The target was a phasin domain-containing protein from Hyphomicrobiales: MSKKLKIVQTPATEMPAEVTQFAQNSVDQAQAAFDKASDLAHSNMQYVDAVAGAFKARAADIQLKAMEIAQTNMNSAFTYMRMAFAVKDPSEFLTLNQEFTRDQLAAYSRQASELTELSLRLAQETVKPAQESMLKSFGDLGKALAA

The starting design was a 94-residue minibinder: DLLDDFADELKKNPDNADEIFIKFAKKLQEDLQDELDEIEKEFNKLVKEAKKKGDTDEVSKNNQSYQFRVQFLFFSYLLKLLSLIYLYWSFRSS

The site was a long, mostly helical surface, rich in alanine, methionine and phenylalanine. The binder's second helix lay against target residues including Val19, Phe22 and Tyr47, while its third ran from target Lys56 past Phe34 and Met74 to Met15. All structures and binding effects described here were computed, and none was measured.

## Design 1: D18Y and E40D

Following D18Y and E40D, the binder was predicted to bind about as strongly as before. Tyr18 removed a negative charge near target Glu18 and rested against both Glu18 and Val19, while Asp40 gave up a marginal contact with target Ala37. Binder Tyr66 and Tyr77 lost their hydrogen bonds to the target backbone, perhaps offsetting any relief of repulsion.

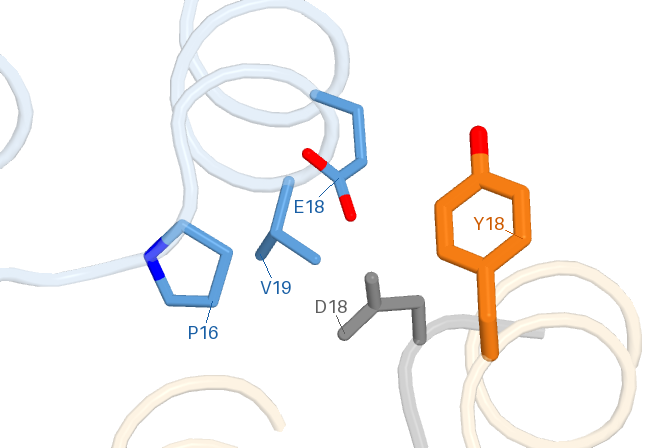
D18Y beside target Pro16, Glu18 and Val19, with the old side chain gray, the new one orange and target residues blue. Dashes in these pictures mark polar contacts in a single prediction; the text follows the consensus of the predictions, so the two can differ.

## Design 2: V47I and L82I

The binder was changed by V47I and L82I, with no net effect on computed binding. Both conservative mutations kept their partners: Ile47 still grazed target Asn44, and Ile82 still met target Met81. Some packing elsewhere disappeared, including that of binder Phe75 against target Met74.

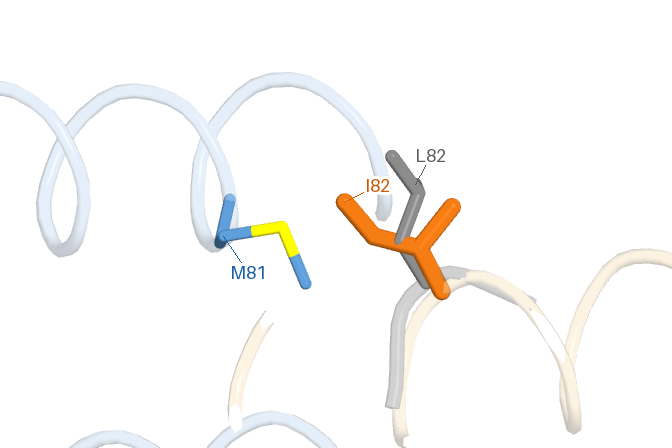
L82I beside target Met81.

## Design 3: F74Y

Once F74Y was introduced, the modelled binder bound far more loosely. Like phenylalanine, Tyr74 lay against target Ala30, Ala33 and Phe34, and it added a hydrogen bond to the Phe34 backbone. The contacts lost elsewhere had also vanished harmlessly in earlier designs, so they explained little. Burying a hydroxyl in this nonpolar patch may have cost more than the new bond repaid.

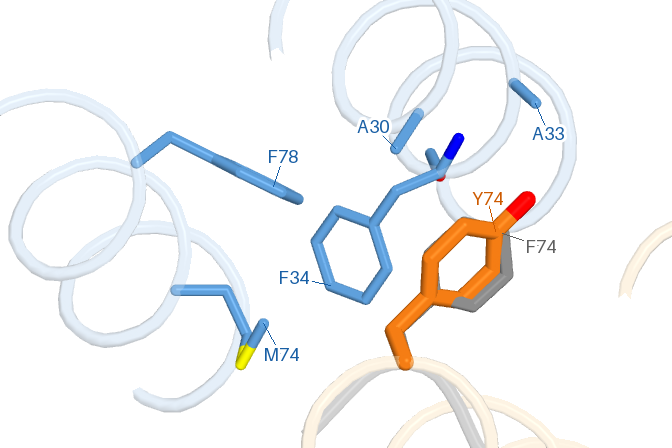
F74Y among target Ala30, Ala33, Phe34, Met74 and Phe78.

## Design 4: G54F and S60L

When G54F and S60L were applied, predicted binding strengthened, and this design became the parent sequence. Ser60 had touched only target Met45; Leu60 also reached Val48 and Ala60, and its backbone hydrogen-bonded to target Gln63, as did binder Asn63. Phe54, in a loop, merely brushed target Tyr47 and Val51. Fuller hydrophobic packing by leucine seemed the likelier cause, although neither mutation was tested alone.

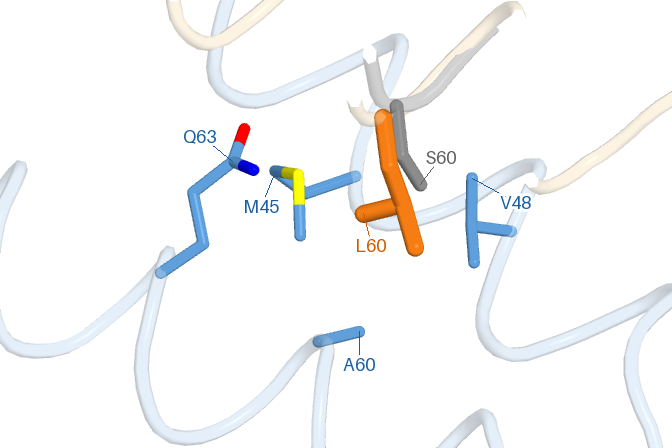
S60L among target Met45, Val48, Ala60 and Gln63.

## Design 5: Q29S and Q71Y

With Q29S and Q71Y, the binder's expected engagement was preserved. Position 29 stayed marginal, near target Ser26, and Tyr71 covered target Ala70 and Met74 as glutamine had. Binder Gln64 gained contact with target Gln63, but binder Leu60 lost Val48 and Ala60 as partners.

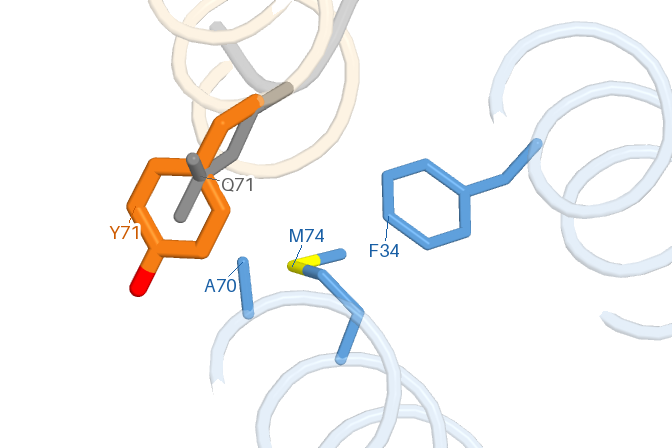
Q71Y beside target Phe34, Ala70 and Met74.

## Design 6: Q67F

The Q67F design outperformed the parent sequence in predicted binding and replaced it. Gln67 had contacted target Ala41 and Met67, whereas Phe67 nestled among Phe34, Ser38, Met67 and Ala70. An aromatic ring probably filled this largely nonpolar hollow better than a polar amide. Binder Asn63 also gained a hydrogen bond to target Asn44.

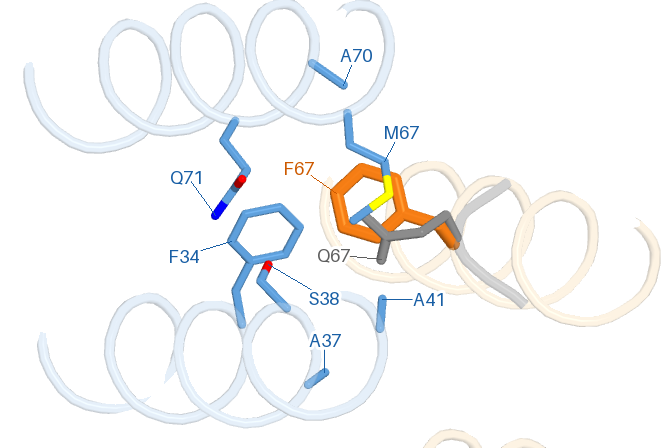
Q67F among target Phe34, Ser38, Ala41, Met67 and Ala70.

## Design 7: Q64L, F67G and L78M

Following Q64L, F67G and L78M, the binder was predicted to bind more weakly. Gly67 retained none of the ring's contacts, and Leu64 only skimmed target Gln63. Met78 added target Met74 to its position's contacts with Ala77, Phe78 and Met81. The emptied hollow, together with glycine's low helix propensity, plausibly outweighed that addition.

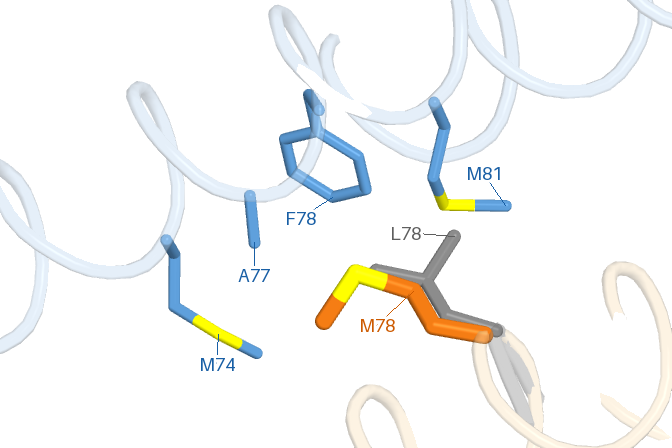
L78M among target Met74, Ala77, Phe78 and Met81.

## Design 8: Q71Y and L82F

The mutations Q71Y and L82F had no net effect on modelled binding. Tyr71 reached target Ala70 as well as Met74, while Phe82, despite its bulk, found only leucine's partner, target Met81. Neighbouring binder residues both gained and lost packing, which may have balanced out.

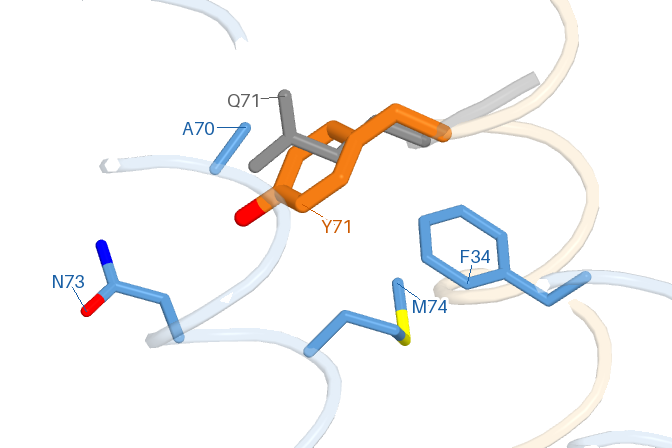
Q71Y beside target Phe34, Ala70, Asn73 and Met74.

## Design 9: F72L, F75L and S90I

Once F72L, F75L and S90I were introduced, the binder was predicted to bind as before. Positions 72 and 90 made no lasting contact with the target in either form. Leu75 sat more snugly against target Met74 than phenylalanine had, without evident benefit.

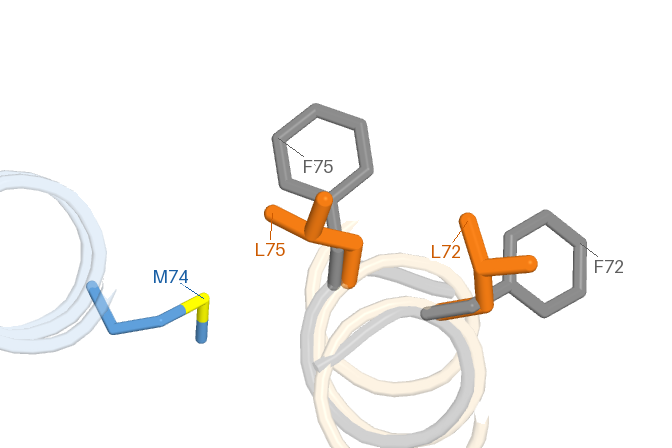
F75L and F72L, shown with target Met74.

## Design 10: I22Y and F67T

When I22Y and F67T were applied, computed binding weakened. Tyr22 kept isoleucine's contact with target Phe22 but lost Glu18. Thr67 hardly reached target Ala41 and Met67, surrendering the ring's broad packing. As with glycine, a small residue here probably left the hollow unfilled, although I22Y may have contributed.

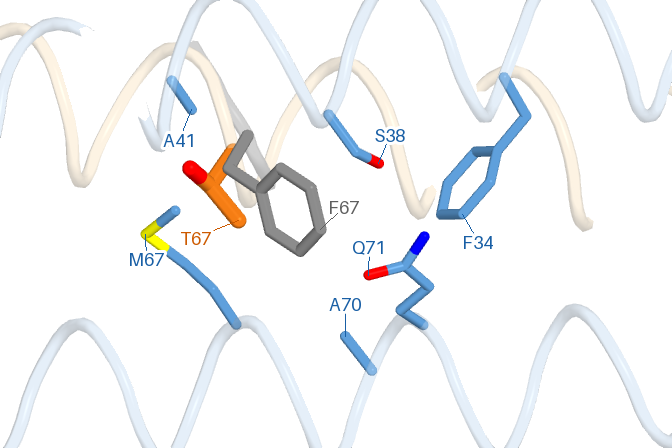
F67T among target Phe34, Ser38, Ala41, Met67 and Ala70.

## Design 11: A25D

With A25D, predicted engagement was severely impaired. Ala25 had sat against target Phe22, and the mutant could not be placed reliably on the target. A larger, charged side chain was presumably hard to accommodate against that ring.

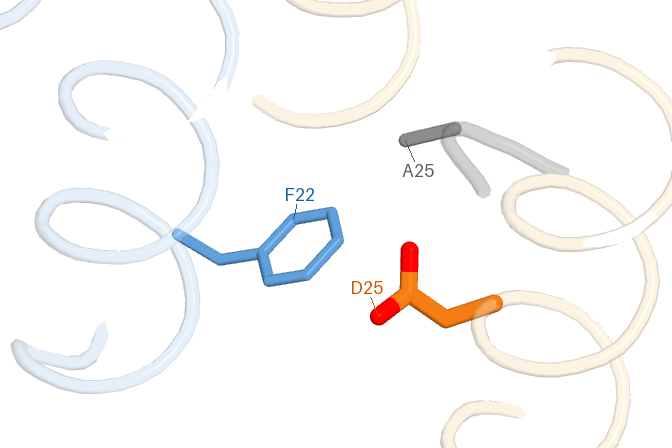
A25D beside target Phe22, with the mutant laid onto the parent's pose.

## Design 12: Q64F, F67Q and W89F

The design with Q64F, F67Q and W89F fell far below the parent sequence in predicted binding. It adopted a different pose, in which binder Phe64 met target Met81, Gln67 met target Phe100, and position 89 exchanged target Met15 for Phe55. Glutamine at 67 had been compatible with the original pose, so that reversion alone seemed insufficient to explain the shift.

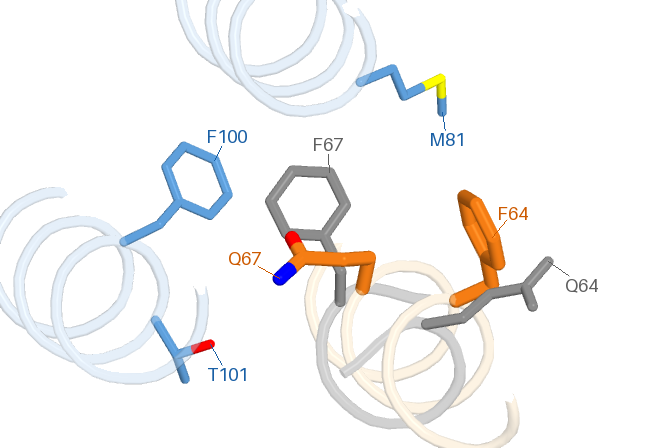
F67Q and Q64F near target Met81, Phe100 and Thr101, with the old binder laid onto the new pose.

## Design 13: Q29Y

Following Q29Y, the modelled binder bound about as strongly as before. Gln29 had hydrogen-bonded to the target's Ser26 and Gln29; tyrosine instead leaned against target Gln29 and Ala30. Polar bonding and ring packing appeared roughly interchangeable here.

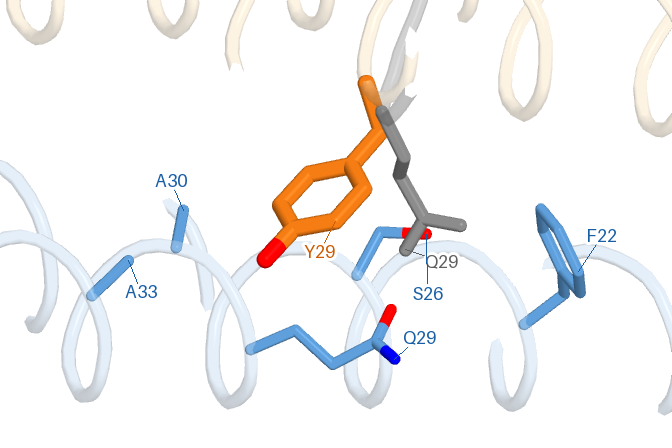
Q29Y among target Phe22, Ser26, Gln29, Ala30 and Ala33.

## Design 14: Y66D

The binder was changed by Y66D, and a large impairment of predicted binding followed. Tyr66 had covered target Ala37, Leu40 and Ala41 and hydrogen-bonded to the Ala37 backbone. Asp66 kept none of this, probably being too short and too polar for the patch. Farther away, binder Lys51, Thr56 and Val59 also lost contacts.

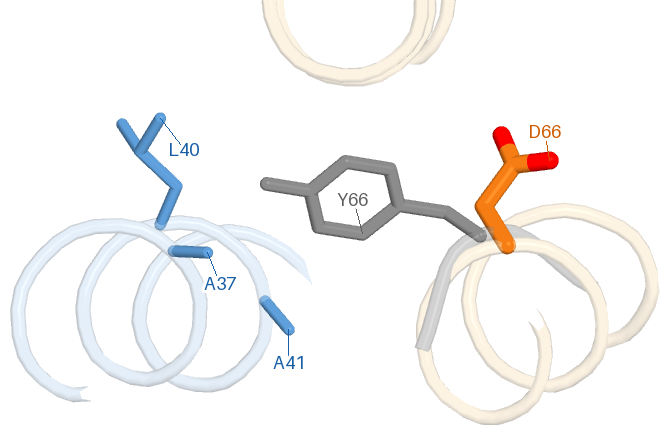
Y66D beside target Ala37, Leu40 and Ala41.

## Design 15: F21Q

Once F21Q was introduced, the binder was expected to bind far more loosely. Phe21 had rested on target Val19 and Ala23, and no dependable pose emerged with glutamine. The ring may have secured this end of the interface, supported the binder's own fold, or both.

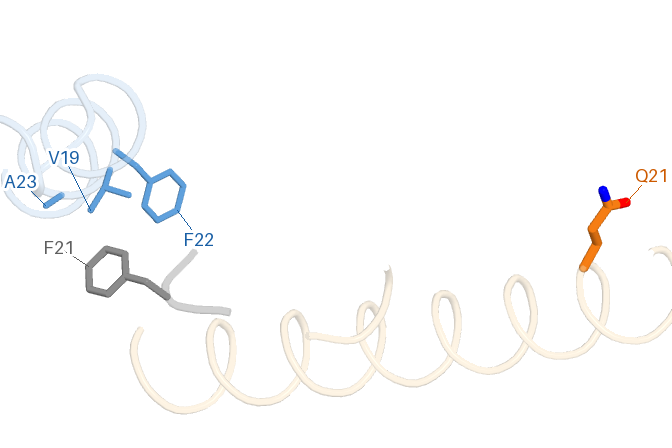
F21Q near target Val19, Phe22 and Ala23, with the mutant laid onto the parent's pose.

## Design 16: A25P and N63F

When A25P and N63F were applied, predicted binding weakened sharply, and the binder's placement became uncertain. In the parent sequence, Ala25 had touched target Phe22, and Asn63 had hydrogen-bonded to target Asn44, Gln63 and the Ala41 backbone. Proline tends to break helices, and a phenyl ring cannot replace an amide's hydrogen bonds, so either mutation could have been responsible.

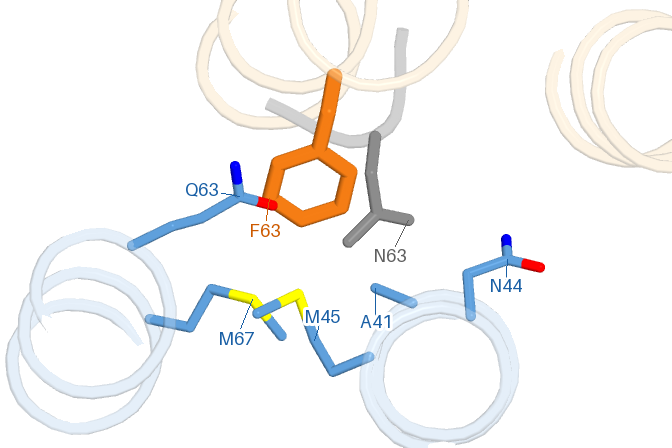
N63F near target Ala41, Asn44, Met45, Gln63 and Met67, with the mutant laid onto the parent's pose.

## Design 17: Q71Y, F75L and I85L

With Q71Y, F75L and I85L, predicted engagement was enhanced, and all three mutations were kept. Tyr71 added target Ala70 to Met74, while Leu75 only grazed Met74. Leu85 retained target Met15 and Phe85 and also reached Ala84, and binder Phe21 gained contact with target Phe85. Q71Y and F75L had appeared in neutral designs, which suggested that leucine's shape at 85 mattered, but its effect could not be separated from the combination.

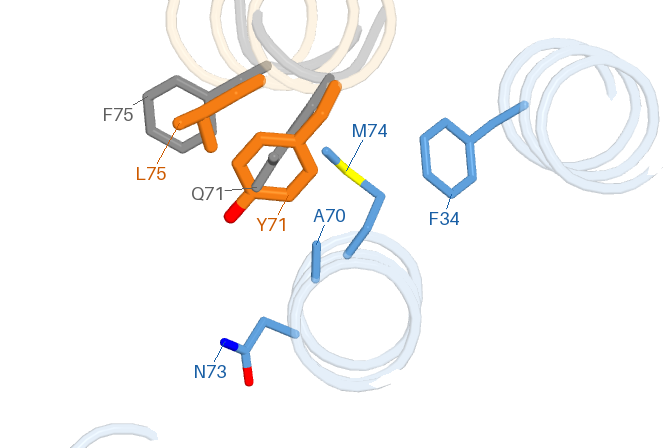
Q71Y and F75L near target Phe34, Ala70, Asn73 and Met74.

## The resulting binder

Design 17 was the best overall, carrying G54F, S60L, Q67F, Q71Y, F75L and I85L: DLLDDFADELKKNPDNADEIFIKFAKKLQEDLQDELDEIEKEFNKLVKEAKKKFDTDEVLKNNQSYFFRVYFLFLSYLLKLLSLLYLYWSFRSS

Its interface was modelled with confidence, and its predicted binding was far better than that of the starting design.

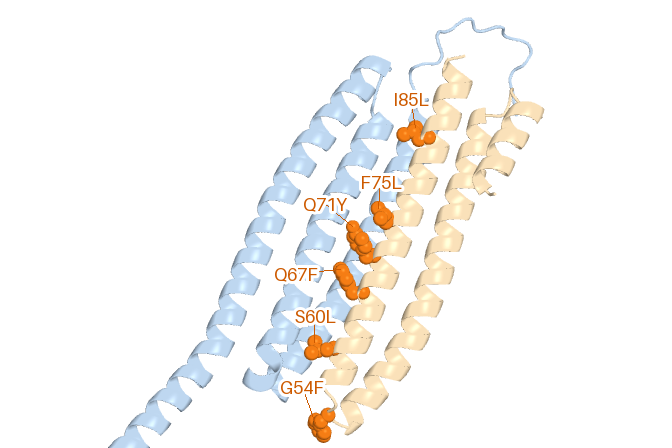
The final complex, with the target pale blue, the binder pale orange and side chains that differ from the start as orange spheres.

The predictions favored a long hydrophobic binder face with a few well-placed polar groups. The clearest gain came from phenylalanine at 67, between target Phe34 and Met67. Leucines at 60 and 85 extended the packing, although both arrived with other mutations. The results also favored keeping phenylalanine at 21 and 74, a small alanine at 25, tyrosine at 66 and, less certainly, a hydrogen-bonding asparagine at 63. Binder positions 18, 29, 40, 47, 72, 82 and 90 tolerated the mutations tried.

The changes to avoid, according to the predictions, were aspartate at 25 or 66, glutamine at 21, an added hydroxyl at 74 and, on evidence from combined mutations, small side chains at 67 or proline at 25.